Nanobody edits against the AgiA carrier domain

How does a binder grip a surface where nonpolar side chains lie among charged and polar ones? Covering hydrocarbon is generally favourable, but stripping water from a polar group costs energy unless a new partner replaces it. This is the problem posed by a largely helical site on the carrier domain of the nonribosomal peptide synthetase AgiA from Aspergillus flavus. All structures here are computed, and the effects on binding are estimates that no experiment has tested.

Target sequence: LPESPAERLLVATCANILGTTLHAVSMDSTFIALGGNSLLAMRLLAALRQEGMNCSLRDLLTPMTLGDVARAMSPSS

Starting nanobody: QVQLVESGGGSVQAGGSLRLSCVASGDTLYLNALGWFRQAPGKEREGVAALRIVPDGTYYADSVKGRFTVSLDNAKNTVYLQMNSLKPEDTALYYCAASPFSFSLSDPYDSNIYWGQGTQVTVSA

A model of the two together, with the target as the first chain:
């Protein structure tokens, strides 16, 4: 389960972009394993930026867990 | 599914204070924006105050800046609106709002917003 506000925002945004439920988005999964691809990653980045947060495309397309992605996210300035 | 229950409304004289409370229940873990809108008779619903948890921030309509304060008690899943220096123009039905995503005080039509039932605030001259 997500423990930080950043983790919770990432899970909610991933579920929205992937068209799935919150419970289907595990912090221990990678974005690709959840059905993500490069197009969906770009949409996720745009949605996170709209929420005031930045995430790198590289982090989403490598075998990096969503937990690790959330720790690497930063506020947009 | 999120349920929002407002309380604390009532009648006060101009210059008085009220504190509104909104208790959130249900699937509240993912809420990231919480706040208050209001609607006077014959007017559009308008945003009053909101907070965002990450990245953190608070936002106020110009008409209430310096008089109203929004706050969150995360342990109680309760968002508050402290209303000071109340004016007759503040008379309205006040609605609690919550969402997993940011919402604009100028857009009450965002489909991601969960709404409470409203609590009446009446300020007499």
């Amino acid at each position: 389960l997500p423990e930080s506000p950043a983790e919770r925002l990432l899970v909610a945004t991933c579920a929205n972009i992937l068209g799935t439920t919150l419970h289907a988005v595990s912090m221990d999964s990678t974005f690709i394993a959840l059905g993500g691809n490069s197009l969906l990653a770009m949409r996720l980045l745009a949605a996170l930026r709209q929420e005031g947060m930045n995430c790198s495309l590289r982090d989403l397309l490598t075998p990096m867990t969503l937990g690790d992605v959330a720790r690497a996210m930063s506020p947009s300035s | 599914q999120v349920q929002l229950v407002e309380s604390g409304g009532g009648s006060v004289q101009a210059g008085g204070s009220l504190r509104l409370s909104c208790v959130a229940s249900g699937d509240t873990l993912y809420l990231n924006a919480l706040g208050w809108f209001r609607q006077a008779p014959g007017k559009e619903r308008e945003g009053v105050a909101a907070l965002r948890i990450v990245p953190d921030g608070t936002y106020y309509a110009d008409s209430v800046k310096g008089r109203f304060t929004v706050s969150l008690d995360n342990a109680k899943n309760t968002v508050y609106l402290q209303m000071n220096s109340l004016k007759p123009e503040d008379t309205a039905l006040y609605y609690c709002a919550a969402s997993p995503f940011s919402f604009s005080l100028s857009d009450p039509y965002d489909s991601n917003i969960y709404w409470g039932q409203g609590t009446q605030v009446t300020v007499s001259a």

Residues are numbered sequentially along each chain, without an antibody scheme. In the binder's CDR1 loop, Leu29 rests on target Arg8, and Tyr30 lies against target Pro2, Arg8, Val11 and Leu22. In CDR2, Ile53, Val54 and Pro55 together cover target Pro5, Leu9, Gly52 and Met53. In CDR3, Phe101 meets target Ala12, Thr13 and Glu51, and Ser102 hydrogen-bonds to that glutamate.

Each round edits the parent sequence, meaning the best binder so far, and is judged against it.

Q: Would p.Tyr30Val/p.Phe101Tyr/p.Ser102Lys disrupt binding to the target?

A: Yes, predicted binding is severely disrupted. Valine removes the CDR1 ring lying against target Pro2, Arg8, Val11 and Leu22. In CDR3, Phe101 gains a hydroxyl, and lysine replaces the serine bonded to target Glu51. The variant cannot be placed reliably, so its contacts are unknown and no edit can be singled out. The parent sequence stays.

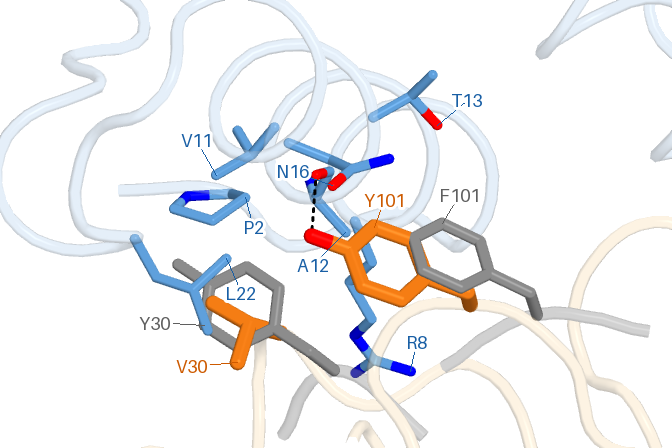
Binder edits p.Phe101Tyr and p.Tyr30Val, with old side chains gray, new ones orange, and target residues including Arg8, Ala12 and Leu22 blue. In every panel, a dashed line is a polar contact in that particular model; only those that persist from model to model count as bonds in the text.

Q: What is the net effect on binding when the parent sequence is altered to give p.Pro100Val?

A: A net gain in predicted binding. In CDR3, Pro100 only grazes target Leu9 and Ala12, and valine grazes just Ala12, but the neighbouring binder Phe101 now reaches target Leu9. Releasing proline's backbone constraint may let the loop settle better. The edit is carried forward.

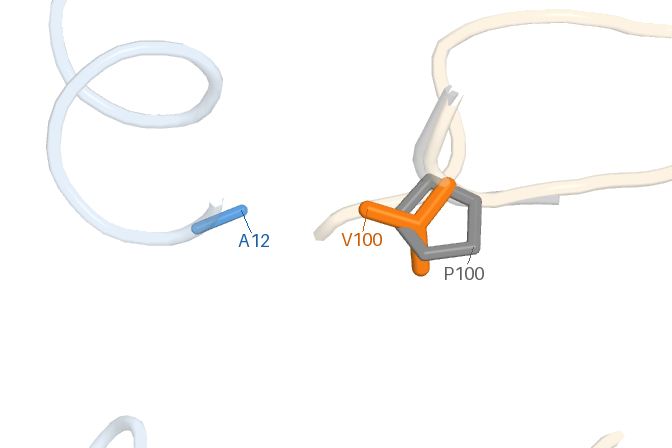
Binder edit p.Pro100Val beside target Ala12.

Q: Does p.Tyr30Asp/p.Arg52Thr/p.Pro55Arg favour or disfavour binding?

A: It strongly disfavours binding in the model. A small acid replaces the CDR1 ring. CDR2 loses Arg52, which brushes target Glu51, and Pro55, which sits against target Gly52, Met53 and Pro75. No dependable complex emerges, perhaps because charges now occupy packing positions, and the edits are dropped.

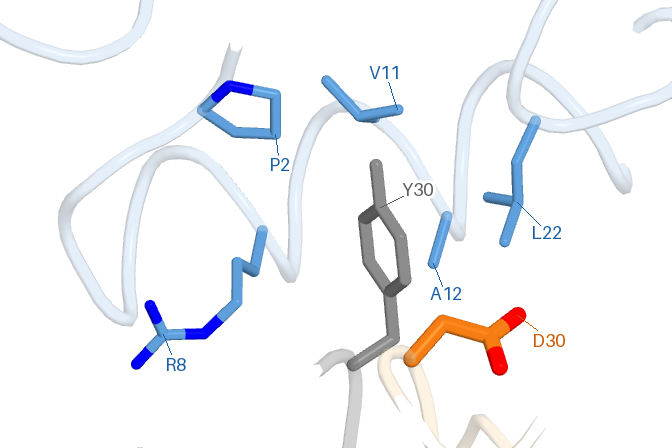
Binder edit p.Tyr30Asp with target Pro2, Arg8, Val11, Ala12 and Leu22.

Q: Would p.Phe101Leu disrupt binding?

A: Yes, severe disruption is predicted. The CDR3 ring spans target Leu9, Ala12, Thr13 and Glu51, whereas the leucine variant finds no well-defined placement and is discarded. Leucine is also nonpolar, so the site seems to need the ring's reach or flat shape as well.

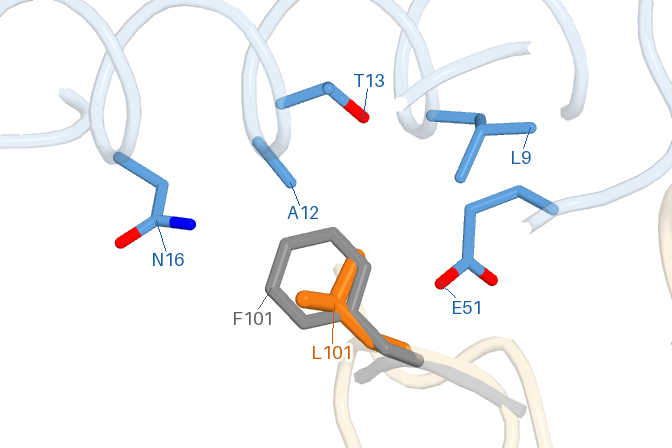
Binder edit p.Phe101Leu among target Leu9, Ala12, Thr13, Asn16 and Glu51.

Q: What is the net effect of p.Tyr30Trp/p.Ile53Trp/p.Phe101His?

A: A large net loss in predicted binding. Bulky indoles replace binder Tyr30 and Ile53, the latter resting on target Pro5, while the CDR3 ring becomes smaller and more polar. The new contacts are uncertain, but aromatic character alone appears insufficient across these positions. The parent sequence stands.

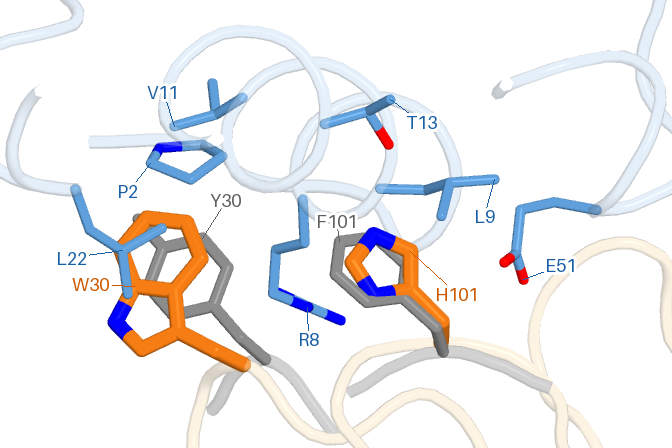
Binder edits p.Tyr30Trp and p.Phe101His with target residues including Arg8, Leu9, Leu22 and Glu51.

Q: Comment on whether p.Ser102Gln favours or disfavours binding.

A: It does neither, as predicted binding is about the same. This CDR3 serine hydrogen-bonds to target Glu51 through both backbone and side chain. Glutamine keeps only the backbone bond, suggesting that the hydroxyl adds little, perhaps because water serves the glutamate equally well. The edit is not adopted in this round.

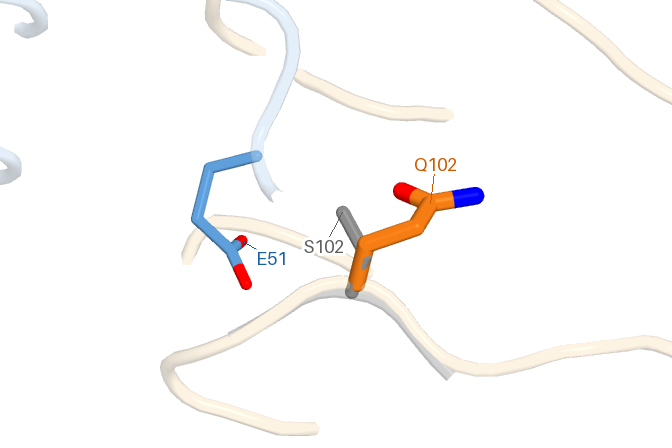
Binder edit p.Ser102Gln beside target Glu51.

Q: Would p.Tyr109Asn disrupt binding?

A: No, modelled binding looks undisturbed. Neither side chain makes lasting contact with the target from this CDR3 position, which probably explains why losing a ring matters so little here. The parent sequence keeps its tyrosine.

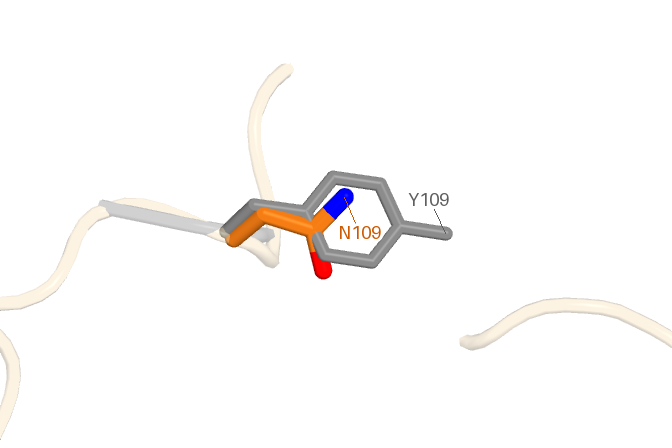
Binder edit p.Tyr109Asn, with no target residue near enough to draw.

Q: What is the net effect when the parent sequence receives p.Tyr30Glu?

A: A large net loss is predicted. The CDR1 tyrosine offers a broad face to target Pro2, Arg8, Val11 and Leu22. Glutamate could in principle pair with the arginine, but no convincing complex forms, and the otherwise nonpolar patch probably suits a carboxylate poorly. The edit is dropped.

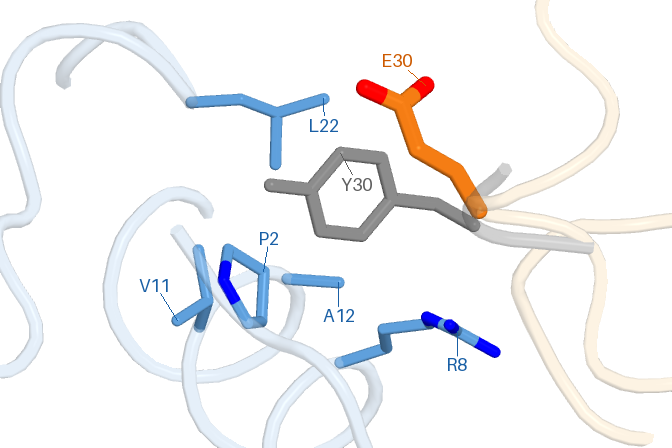
Binder edit p.Tyr30Glu, overlaid on the parent's pose, with target Pro2, Arg8, Val11 and Leu22.

Q: Does p.Leu29Phe/p.Asn32Lys/p.Phe101Met favour or disfavour binding?

A: It heavily disfavours predicted binding. CDR1 gains bulk where Leu29 meets target Arg8, and charge where Asn32 skims target Leu9, while a flexible chain replaces the CDR3 ring. The binding geometry is unresolved. Loss of the ring is a plausible cause, given p.Phe101Leu, but the other edits may contribute. None is kept.

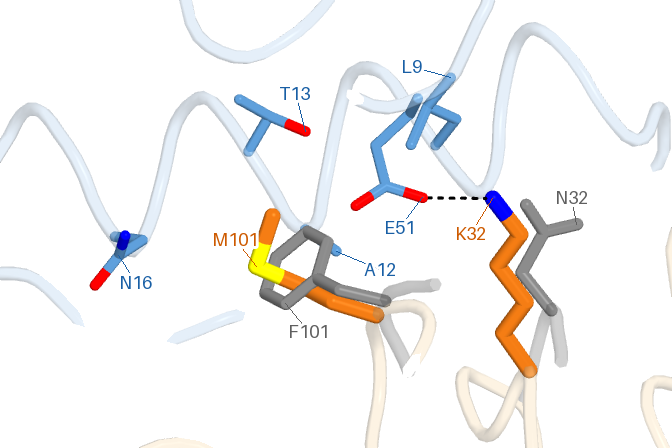
Binder edits p.Phe101Met and p.Asn32Lys with target Leu9, Ala12, Thr13, Asn16 and Glu51.

Q: Would p.Tyr30Phe disrupt binding?

A: Yes, predicted binding is weaker, although the complex holds together. Phenylalanine lies against target Pro2, Arg8, Val11 and Leu22 just as tyrosine does. The hydroxyl therefore seems to contribute something that these contacts do not explain. Binder Tyr30 stays.

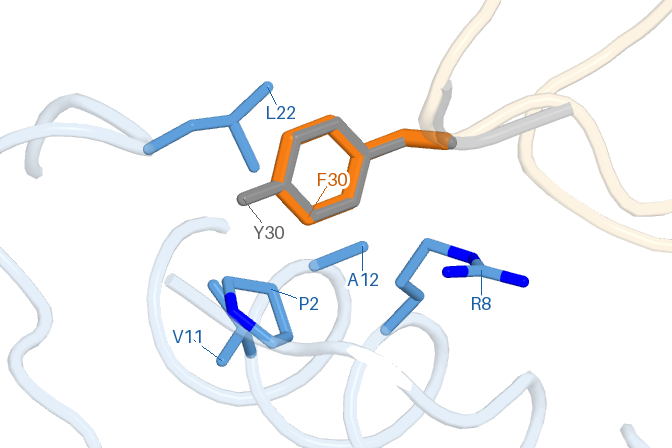
Binder edit p.Tyr30Phe against target Pro2, Arg8, Val11, Ala12 and Leu22.

Q: What is the net effect of p.Val54Asn?

A: A large net loss in computed binding. This CDR2 valine sits on a nonpolar patch of target Pro5, Leu9 and Met53. Asparagine is similar in size, but its amide would probably shed water there without finding hydrogen-bond partners. The variant has no trustworthy placement and is set aside.

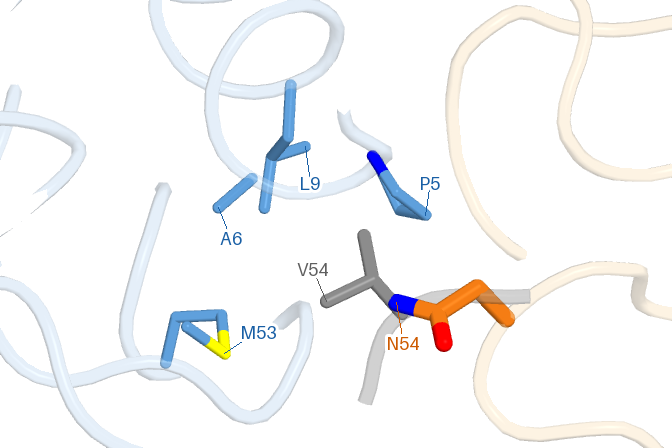
Binder edit p.Val54Asn with target Pro5, Ala6, Leu9 and Met53.

Q: Comment on whether p.Val54Phe/p.Asp56Gly/p.Ser102Gln favours or disfavours binding.

A: It favours predicted binding. Binder Phe54 keeps valine's contacts and adds target Ala6. Position 56 has no steady contact before or after, and binder Gln102 retains only the backbone bond to target Glu51. Binder Arg52 now leans on that glutamate, while binder Ile53, Pro55 and Phe101 part from target Pro5, Pro75 and Leu9, respectively.

Fuller coverage of the nonpolar patch may help, as may a more flexible, less acidic CDR2. Since p.Ser102Gln alone is neutral, the CDR2 edits are the likelier source, but their effects cannot be separated. All three edits are carried forward.

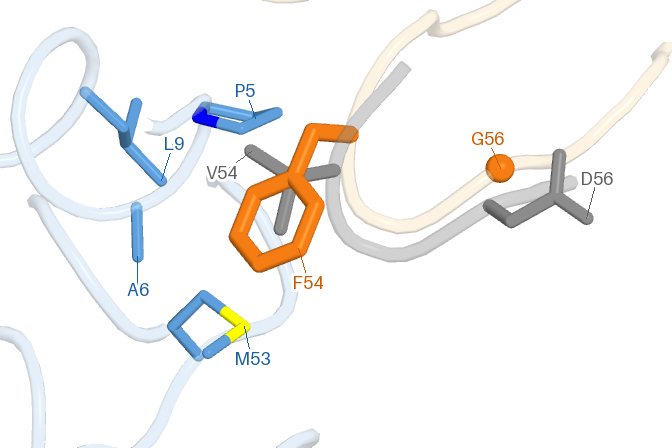
Binder edits p.Val54Phe and p.Asp56Gly with target Pro5, Ala6, Leu9 and Met53.

Q: Would p.Phe101Tyr disrupt binding?

A: Yes, modelled binding is badly disrupted. Binder Phe101 now lies against target Ala12, Thr13, Asn16 and Glu51. Tyrosine hydrogen-bonds to the target's Ala12 backbone but stays packed against only Asn16 and Glu51, and binder Arg52 loses its packing on Glu51. Accommodating the hydroxyl apparently costs more than the new bond repays. The phenylalanine stays.

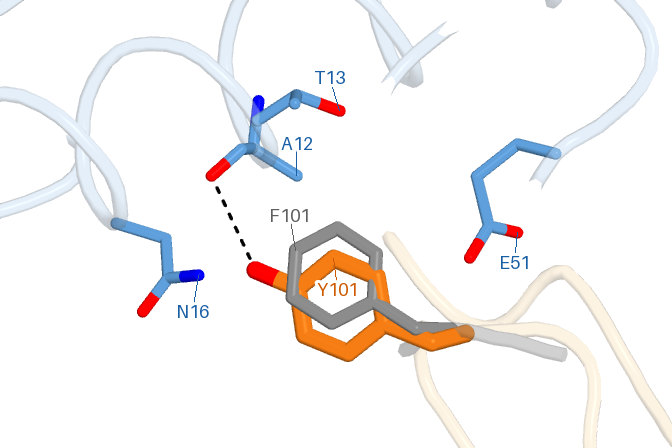
Binder edit p.Phe101Tyr among target Ala12, Thr13, Asn16 and Glu51.

Q: What is the net effect of p.Leu29Val/p.Tyr30Trp/p.Asn32Glu?

A: A large net loss is expected. In CDR1, the leucine on target Arg8 shortens, the adjacent ring grows, and an acid appears near target Leu9 and Glu51. Crowding and charge repulsion are both possible, but the modelled arrangement is too uncertain to tell. The parent sequence is unchanged.

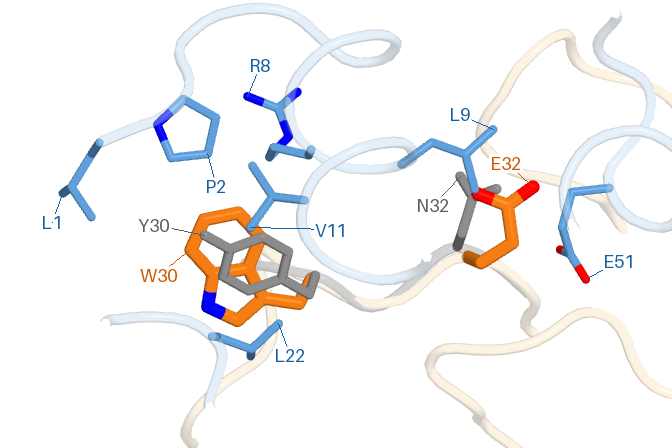
Binder edits p.Tyr30Trp and p.Asn32Glu, overlaid on the parent's pose, with target residues including Arg8, Leu9, Leu22 and Glu51.

Q: Does p.Leu29Ile/p.Tyr30Ile/p.Pro55Ser favour or disfavour binding?

A: It strongly disfavours computed binding. The CDR1 pair around target Arg8 becomes beta-branched and loses its ring, while polar serine replaces the CDR2 proline on target Gly52 and Met53. With no clear docking arrangement, the loss could stem from either loop. The edits are discarded.

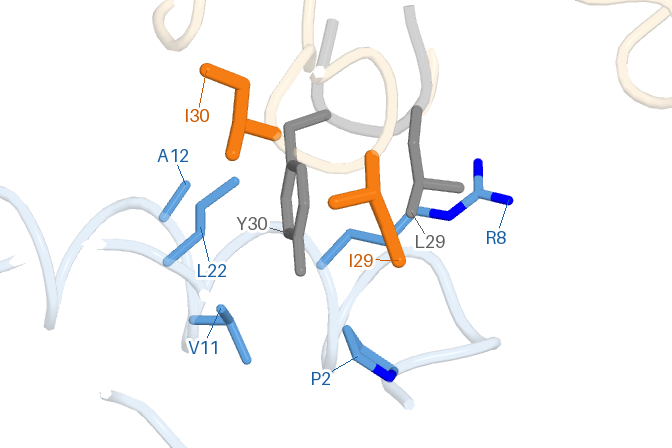
Binder edits p.Tyr30Ile and p.Leu29Ile with target Pro2, Arg8, Val11, Ala12 and Leu22.

Q: Would p.Arg52Tyr disrupt binding?

A: Yes, predicted binding falls sharply. The CDR2 arginine rests against target Glu51, whereas tyrosine makes no lasting target contact. Binder Pro55 also leaves target Met53, and new packing by binder Ile53 on target Pro5 and binder Gln102 on Glu51 does not compensate. A long, positive side chain probably suits the acidic neighbour, and the arginine is retained.

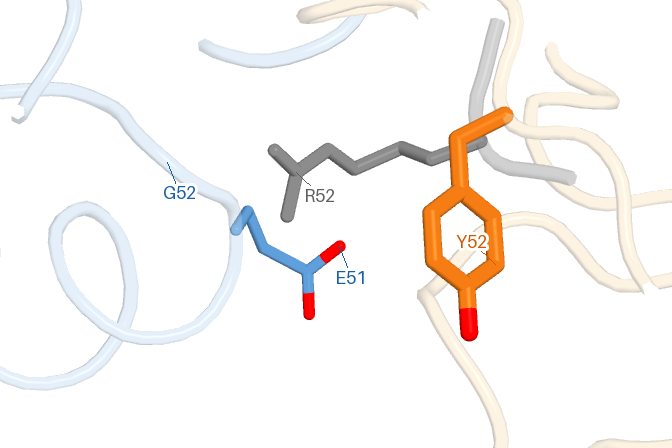
Binder edit p.Arg52Tyr near target Glu51 and Gly52.

Q: What is the net effect when the parent sequence is altered to give p.Gly57Lys?

A: A net gain in predicted binding. Neither residue steadily touches the target from this CDR2 position, and binder Phe54 loses contact with target Leu9, so the contacts do not explain the gain. Lysine might restrain the loop or add a favourable long-range charge. The edit is carried forward.

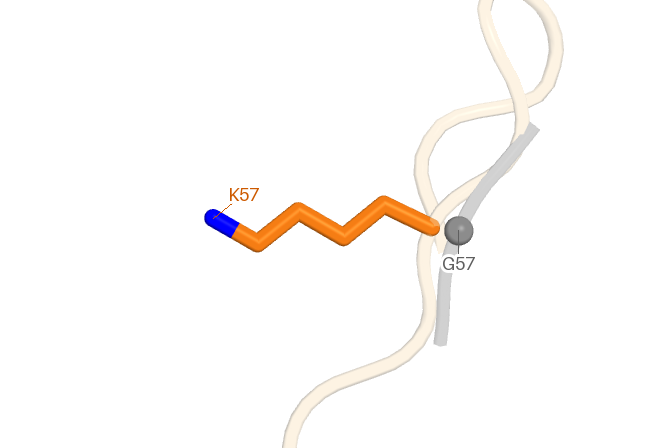
Binder edit p.Gly57Lys, with no target residue close enough to show.

Q: Comment on whether p.Leu29Met/p.Tyr30Asp/p.Pro55Ala favours or disfavours binding.

A: It greatly disfavours predicted binding. Methionine replaces the leucine on target Arg8, aspartate replaces the CDR1 ring, and alanine offers less surface to target Gly52 and Met53. The new contacts cannot be assigned. The result echoes p.Tyr30Glu, though the acid is not isolated here, and the parent sequence stays.

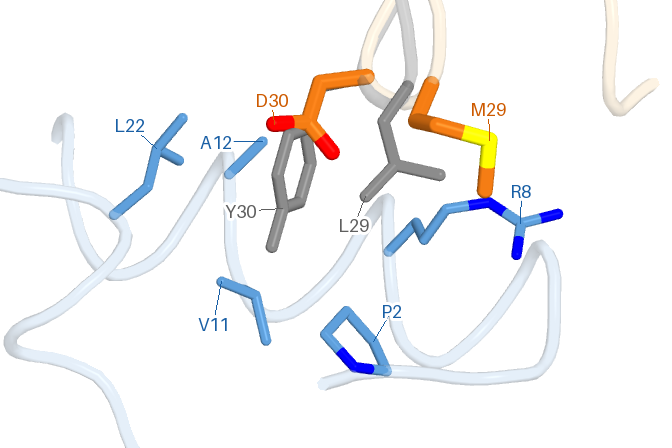
Binder edits p.Tyr30Asp and p.Leu29Met, overlaid on the parent's pose, with target Pro2, Arg8, Val11 and Leu22.

Q: Would p.Pro55Gln disrupt binding?

A: Yes, severe disruption is predicted. Proline fits against the target's loop at Gly52 and Met53, while the glutamine variant has no settled position on the target. The compact ring may both supply nonpolar contact and hold CDR2 in shape. The edit is rejected.

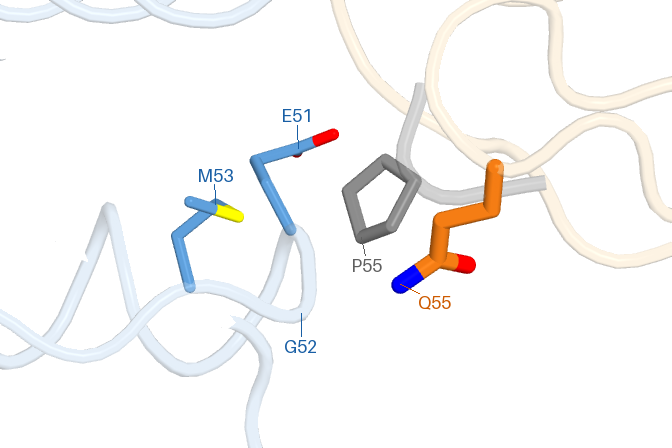
Binder edit p.Pro55Gln beside target Glu51, Gly52 and Met53.

The best design overall carries p.Val54Phe/p.Asp56Gly/p.Gly57Lys/p.Pro100Val/p.Ser102Gln. It is predicted to bind far better than the starting nanobody, with moderate confidence in the modelled interface.

Final sequence: QVQLVESGGGSVQAGGSLRLSCVASGDTLYLNALGWFRQAPGKEREGVAALRIFPGKTYYADSVKGRFTVSLDNAKNTVYLQMNSLKPEDTALYYCAASVFQFSLSDPYDSNIYWGQGTQVTVSA

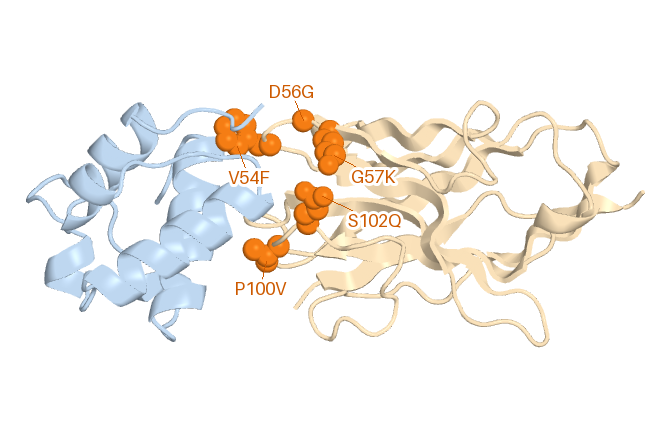
The whole final complex, with the target pale blue, the binder pale orange and side chains that differ from the start as orange spheres.

The predictions favour a binder that covers this site's nonpolar patches with closely fitted rings. In CDR1, that means Tyr30, hydroxyl included, against target Pro2, Arg8, Val11 and Leu22, with binder Leu29 alongside. In CDR3, it means Phe101 across target Ala12, Thr13, Asn16 and Glu51. CDR2 does best with a nonpolar residue at 54, phenylalanine in the best design, and proline at 55. Target Glu51 is met by binder Arg52 and by the backbone of binder position 102, where serine and glutamine both serve. Binder Val100 and Lys57 are also favoured despite little or no direct contact.

The predictions argue against an acid at binder position 30, a polar amide at 54 or 55, and tyrosine in place of Arg52. Even conservative-looking edits deserve caution at the aromatic positions: phenylalanine at 30 lowers predicted binding, and leucine or tyrosine at 101 lowers it greatly.